Substitutions in a nanobody directed at a Vallitalea DUF3783 protein

The nanobody covered a surface near the C-terminus of a DUF3783 domain-containing protein from Vallitalea, formed by the end of a helix, the tail beyond it, and a nearby strand and loops. All structures and binding outcomes described here came from computational predictions, not measurements.

Target sequence: MGFEQINEEDTKKPIGRNCILIYGYTSEENKIIQKYSMQNSINECIIVNDDMLGIKISDLISDKTKKNDTKVNYKTGVKAKTILFNAVSNKAIHSFINSFKETSFKKPIYAVTTETSLKWKLGDLIKELVLEKMSMSKH

Starting nanobody: QLQLVESGGGLVQAGGSLRLSCTASGSVDFMGWFRQGPGKEREFVASIDWKDGQTYYVDSVKGRFTISRDNAKNTLYLQMNSLKSEDTAVYYCAANTGEFGRGEAHWGKGTRVTVSS

Predicted starting complex, target first:
């Protein structure tokens, strides 16, 4: 294994841009999710739509997505509501999830970005998260 | 050992419909359908969380296929509408059991679907 799963316990210091990626919610739901993010020490929300599923997660997080003139036709994915945490402490993650439970919104798949997953297209990661529910992920 | 028995495959004209069934012999946490077309790798089609009923679909079938369950019969269904020739495949029922907890997947023997033009 090229690196370990990052332990989100108290001794870990998050590295990188403190943000979440939000996929699969409506514009109104996104506004509320952004509010809960700010209340839970999450600096930024990156809202991802369907034509961004073919973009690498590292590019989505690094502001390179502002070059949206390259449209990605990503048609082979599996879609699921997803919230990805990047460089967010374990405490902030748990607080956010608890705030989210107070909404009537459908639950997303929650995940934390890793050195490996940052290199994946977002749509590929979402598919693998769905497959993990069946213990059929190739990773 | 969990047994999965599929049925409902067959030959159908493009634009037609077919309903697949899969009955599980014991408790499951997730069930789903995968398919393998000629010369292709097995691919995910759809799944359902047995506890809360949440469903997931590959994009190419969303809007055309509907996964569902009957808890009383312990049976998974796949309603396939607006079938296309690229839907031709052997369809496999798959399940994950909570009893094992470790993510071991269980597979049926498959049922063949052929879509003719």
């Amino acid at each position: 294994m090229g690196f370990e799963q990052i332990n989100e316990e108290d001794t870990k210091k998050p590295i990188g841009r403190n943000c979440i990626l939000i996929y699969g919610y409506t514009s109104e739901e996104n506004k509320i999710i952004q509010k809960y993010s700010m209340q839970n020490s999450i600096n930024e929300c990156i809202i991802v739509n369907d034509d961004m599923l073919g973009i690498k997660i590292s590019d989505l997080i690094s502001d390179k997505t502002k070059k949206n003139d390259t449209k990605v036709n990503y048609k082979t994915g599996v879609k699921a509501k997803t919230i990805l945490f990047n460089a967010v402490s374990n405490k902030a993650i748990h607080s956010f999830i608890n705030s989210f439970k107070e909404t009537s919104f459908k639950k997303p798949i929650y995940a934390v970005t890793t050195e490996t997953s940052l290199k994946w297209k977002l749509g590929d990661l979402i598919k693998e998260l769905v497959l993990e529910k069946m213990s059929m992920s190739k990773h | 050992q969990l047994q999965l028995v599929e049925s409902g495959g067959g030959l159908v004209q493009a634009g037609g419909s077919l309903r697949l069934s899969c009955t599980a012999s014991g408790s499951v946490d997730f069930m789903g359908w995968f398919r393998q077309g000629p010369g292709k790798e097995r691919e995910f089609v759809a799944s359902i969380d047995w506890k809360d009923g949440q469903t997931y679909y590959v994009d190419s079938v969303k809007g055309r296929f509907t996964i569902s369950r009957d808890n009383a019969k312990n049976t998974l269904y796949l309603q396939m509408n607006s079938l296309k020739s690229e839907d031709t495949a052997v369809y496999y029922c798959a399940a994950n059991t909570g009893e094992f907890g470790r993510g071991e997947a269980h597979w049926g023997k498959g049922t063949r679907v052929t879509v003719s033009s």

Residues are numbered sequentially along each chain, not by an antibody scheme. In the starting model, binder framework residues F34 and F44 together covered the nonpolar target residues V78, V130, L131, M134 and M136. Binder D59 formed a salt bridge with target K79, while the third binding loop (CDR3) met the target's tail. Each design was made from, and compared with, the best one so far, called the baseline.

Design 1 combined F30Y, G32T and G103L, and predicted affinity fell sharply. In the baseline, F30 in CDR1 lay against target K133 and M134, nearby G32 grazed M134, and the backbone of G103 in CDR3 hydrogen-bonded to target S135. The variant could not be placed reliably on the target. Adding side chains at two glycines may have caused crowding or restricted the backbone.

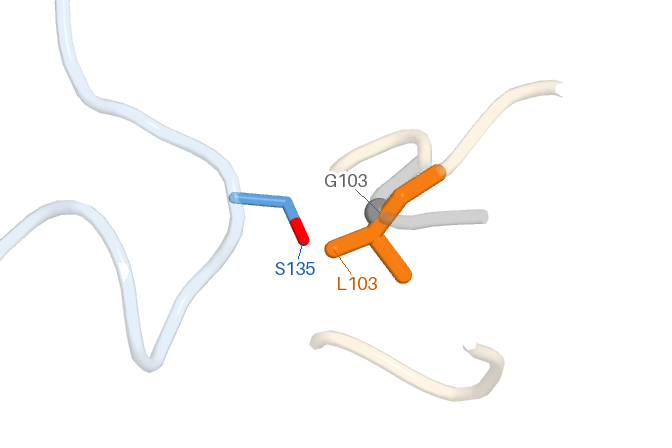
G103L near target S135, overlaid on the baseline pose, with the old residue gray, the new one orange and the target blue. Dashes in these pictures mark polar contacts in a single prediction; a bond that most other predictions lack is treated as absent in the text.

Design 2, with Y56W and A105W, was predicted to be severely damaging. Binder Y56, on the strand after CDR2, had nestled among target A80, I109, V130 and K133, and A105 in CDR3 had touched target M136. No dependable binding mode remained, possibly because tryptophan was too bulky for one or both sites.

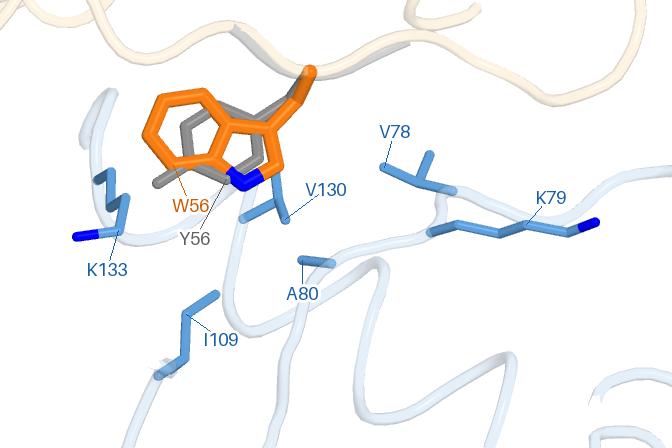
Y56W overlaid on the baseline pose, with target residues including A80, I109, V130 and K133.

V28T and F30R, both in CDR1, made up design 3 and caused a large fall in predicted affinity. V28 had made no consistent contact, whereas the F30 ring had rested against target K133 and M134. The variant's placement was uncertain. An arginine beside the target lysine could have been repelled, although V28T may also have contributed.

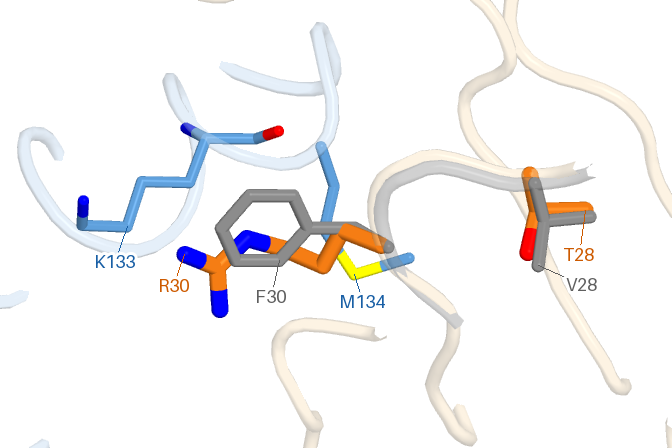
F30R and V28T overlaid on the baseline pose, with target K133 and M134.

Design 4 carried Y56I and G103T and was predicted to be strongly damaging. No convincing complex emerged. Isoleucine may have been too short to span the target surface from A80 to K133 as tyrosine had, and branched threonine may have distorted the backbone that bonded to target S135.

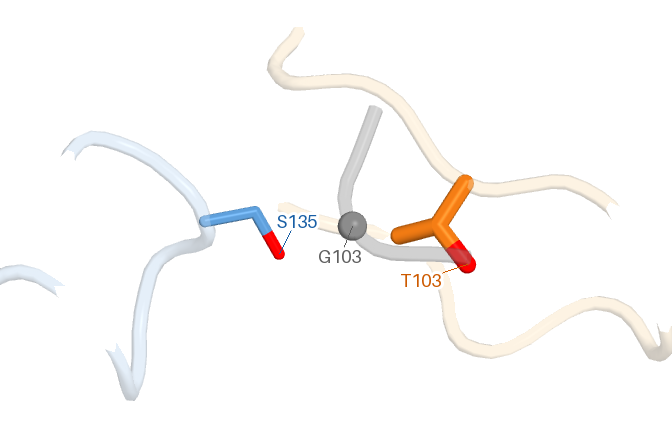
G103T beside target S135, overlaid on the baseline pose.

In design 5, F30L and Y56R were predicted to be tolerated, with about the same affinity. The nanobody adopted a different pose, however. Binder residue 30 left target K133 and M134 for the nonpolar V78, V130 and L131. Binder R56 abandoned the tyrosine's site, lying against target E128 and L131 and forming a salt bridge with E128. The result therefore did not show that either substitution suited the original pose, and the starting nanobody remained the baseline.

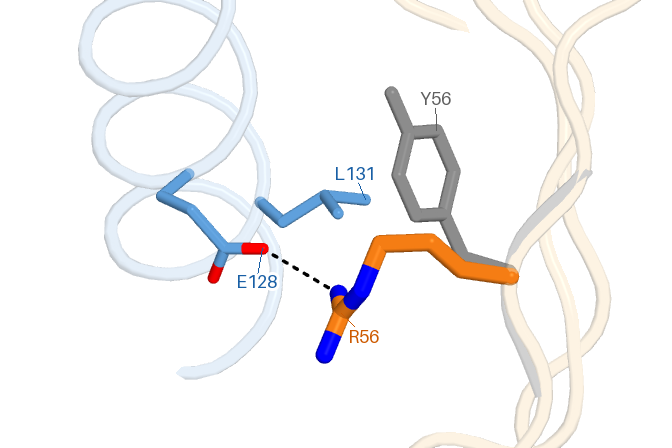
Y56R with target E128 and L131, the baseline binder overlaid on the variant's pose.

Design 6 introduced S47I and A105P, and predicted affinity rose. At the start of CDR2, I47 touched target M134 as serine had. P105 kept alanine's contact with target M136 and added S135, while binder N96 gained a hydrogen bond to the backbone of target K133. Proline restricts backbone motion and may have steadied CDR3 against the tail, but neither substitution was tested alone. This design became the baseline.

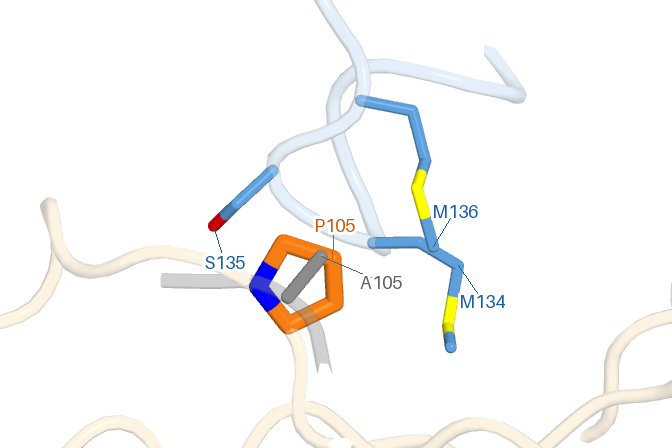
A105P with target M134, S135 and M136.

Design 7 combined F30N, Q54N and the reversion I47S, and was predicted to be highly advantageous. N30 stayed against target K133 and hydrogen-bonded to its backbone, which a phenylalanine side chain cannot do. N54 in CDR2 kept glutamine's hydrogen bond to the backbone of target K107, and S47 still touched target M134. Elsewhere, binder D49 gained contact and a salt bridge with K133, and the backbone of binder G101 bonded to target S135. Binder residues 30 and 34 both lost contact with M134. The smaller, polar residue at position 30 may have let D49 reach the lysine, although the three substitutions were not separated. This became the new baseline, with A105P carried forward.

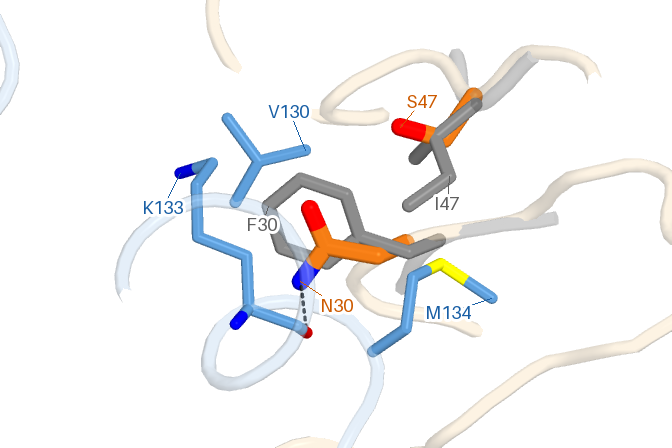
F30N and I47S with target V130, K133 and M134.

With V28T, D29Y and E104D in design 8, predicted affinity fell steeply. The nanobody no longer had a well-defined position on the target. Neither V28 nor D29 had made a stable contact, and E104 in CDR3 had only brushed target S135, so direct contacts did not explain the loss.

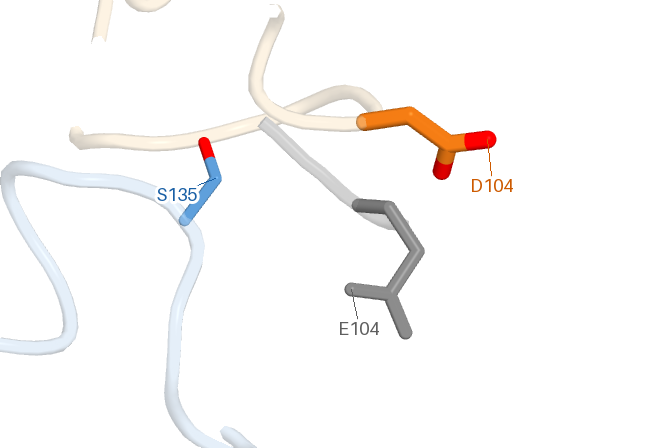
E104D near target S135, overlaid on the baseline pose.

Design 9 contained D29Y and E104D, a pair predicted to be very damaging. The pose shifted, neither new side chain engaged the target consistently, and binder D49 lost its close packing with target K133. Aspartate retains glutamate's charge but is shorter, so it may have altered the shape of CDR3. An indirect effect of Y29 was also possible.

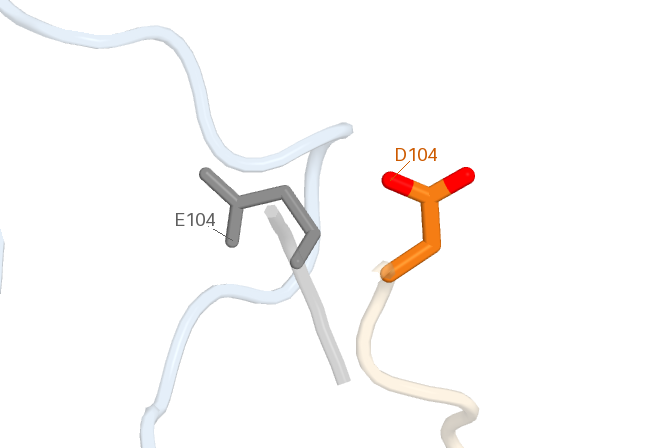
E104D, with the baseline binder overlaid on the variant's pose.

Design 10 paired V28T with E104D, and predicted affinity again fell far below the baseline. No reliable pose was found, although the only target contact at stake was the marginal one between E104 and S135. A large loss thus did not require D29Y, and two seemingly conservative substitutions were enough.

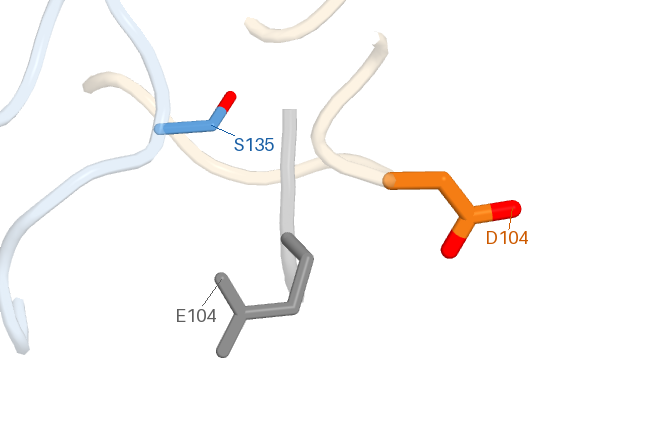
E104D and target S135, with the variant placed on the baseline pose.

S47I and Y56Q, in design 11, were predicted to be severely damaging. The binding mode became uncertain. Isoleucine at position 47 had been accommodated beside target M134 in design 6, albeit in a different background, which made Y56Q the likelier cause. Flexible, polar glutamine would poorly replace a ring lying against target A80, I109, V130 and K133.

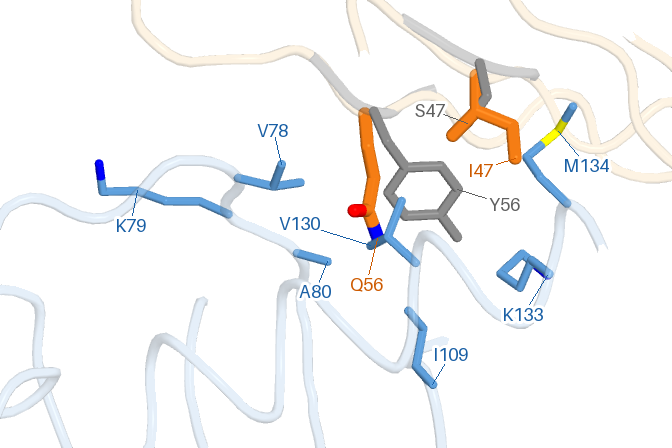
Y56Q and S47I overlaid on the baseline pose, with target residues including A80, I109, V130, K133 and M134.

Design 12 brought together N30T, G32L and S47T, and predicted affinity fell markedly. All three positions had bordered target K133 or M134, and the variant gave no trustworthy complex. T30 may not have reached the backbone of K133 as asparagine had, while the larger residues at 32 and 47 may have crowded M134.

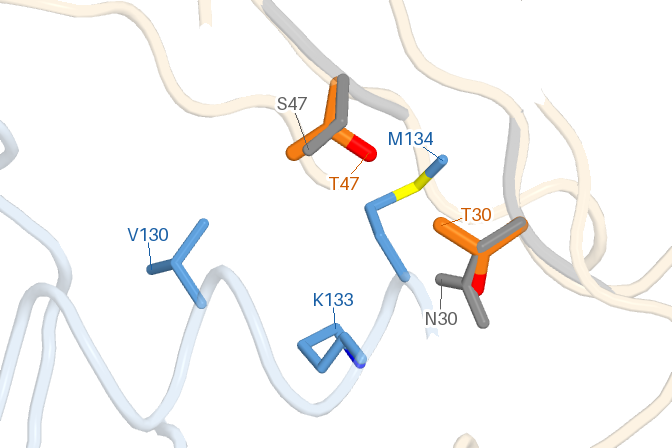
S47T and N30T overlaid on the baseline pose, with target V130, K133 and M134.

For design 13, N30G, G32T and D52E were predicted to be strongly damaging. Its placement was unresolved. Glycine removed the side chain that had bonded to target K133, and threonine added bulk near target M134. D52 in CDR2 had only skimmed target K107, leaving its role unclear.

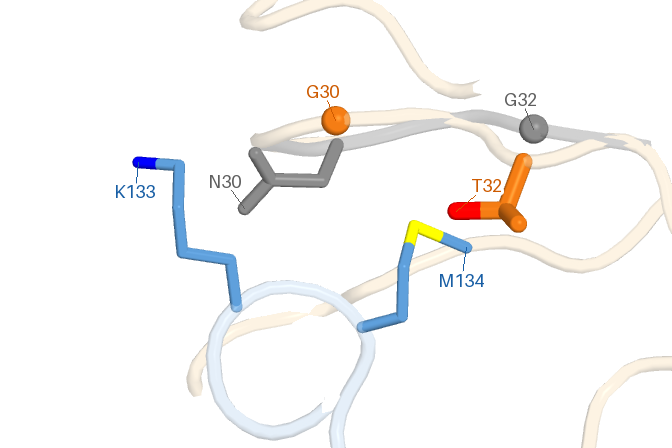
N30G and G32T overlaid on the baseline pose, with target K133 and M134.

Design 14 joined V28T and D29Y, and predicted affinity fell by a wide margin. No credible pose remained, though neither original residue had held a lasting target contact. Every design containing V28T had lost its pose, suggesting that this nonpolar valine might support CDR1 in a way the similarly shaped but polar threonine could not.

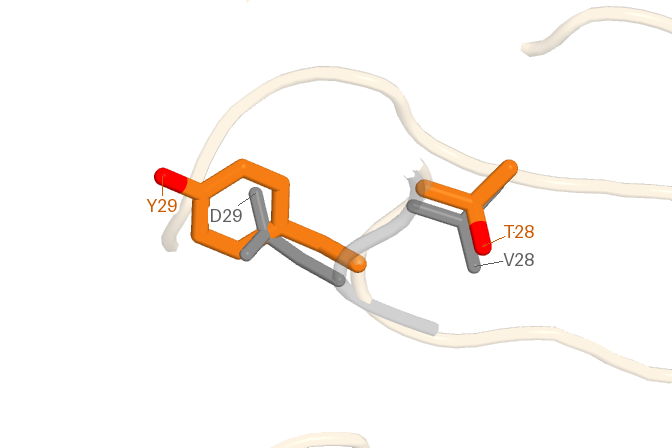
D29Y and V28T overlaid on the baseline pose.

D29Y and G98S, in design 15, were predicted to be tolerated, leaving affinity essentially unchanged. Neither position 29 nor position 98 in CDR3 engaged the target steadily before or after, and the baseline was retained. Unless G98S compensated for D29Y, this pointed to V28T and E104D as the likelier causes of the losses in designs 8, 9, 10 and 14.

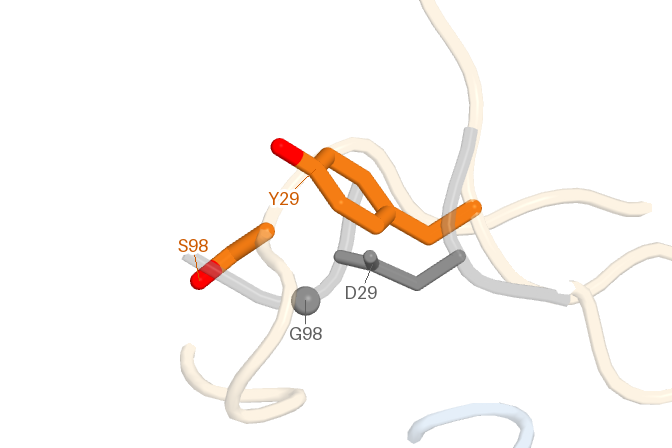
D29Y and G98S on the nanobody.

Design 16 carried M31V and N96S, and predicted affinity fell sharply. N96 in CDR3 had lain against target M134 and hydrogen-bonded to both S135 and the backbone of K133. The shorter serine kept none of these contacts, and V31 lost methionine's faint contact with M134. The pose shifted, and the bond from binder G101 to S135 disappeared. Loss of this polar network was a plausible cause, although M31V may also have disturbed the nanobody's own packing.

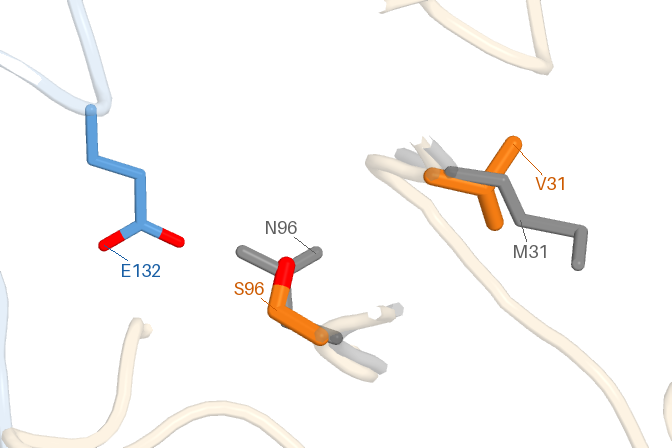
N96S and M31V with target E132, the baseline binder overlaid on the variant's pose.

Design 7 was the best overall, differing from the start by F30N, Q54N and A105P. Its predicted affinity was far above that of the starting nanobody, and its interface was modelled with moderate confidence.

Final nanobody: QLQLVESGGGLVQAGGSLRLSCTASGSVDNMGWFRQGPGKEREFVASIDWKDGNTYYVDSVKGRFTISRDNAKNTLYLQMNSLKSEDTAVYYCAANTGEFGRGEPHWGKGTRVTVSS

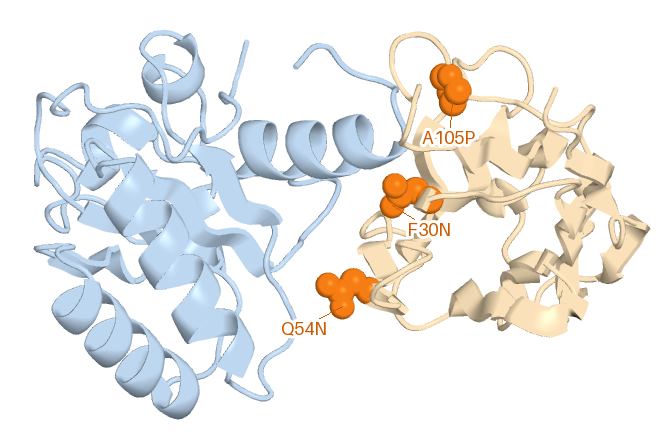
The final complex, with the target pale blue, the binder pale orange and the side chains that differ from the start as orange spheres.

For this target, the predictions favored a binder that combined nonpolar coverage with polar contacts at the end of the helix. Aromatic binder residues supplied the coverage: Y56 over target A80, I109, V130 and K133, F44 over V78, V130 and L131, F34 over L131 and M136, and W107 against M136. Asparagines at binder positions 30 and 96 bonded to the backbone of target K133, acidic D49 paired with its charge, and N96 and the G101 backbone held target S135. Compact residues, S47 and P105, lay against target M134 and M136 respectively. At the edges, binder N54 bonded to the backbone of target K107, and D59 engaged target G77 and K79.

The predictions disfavored designs that enlarged binder G32 or G103, shortened N96, or contained V28T or E104D, even though the last two positions made little or no target contact. No design that replaced Y56 kept the original pose. Because all substitutions were made in combination, these cautions about individual positions remained inferences.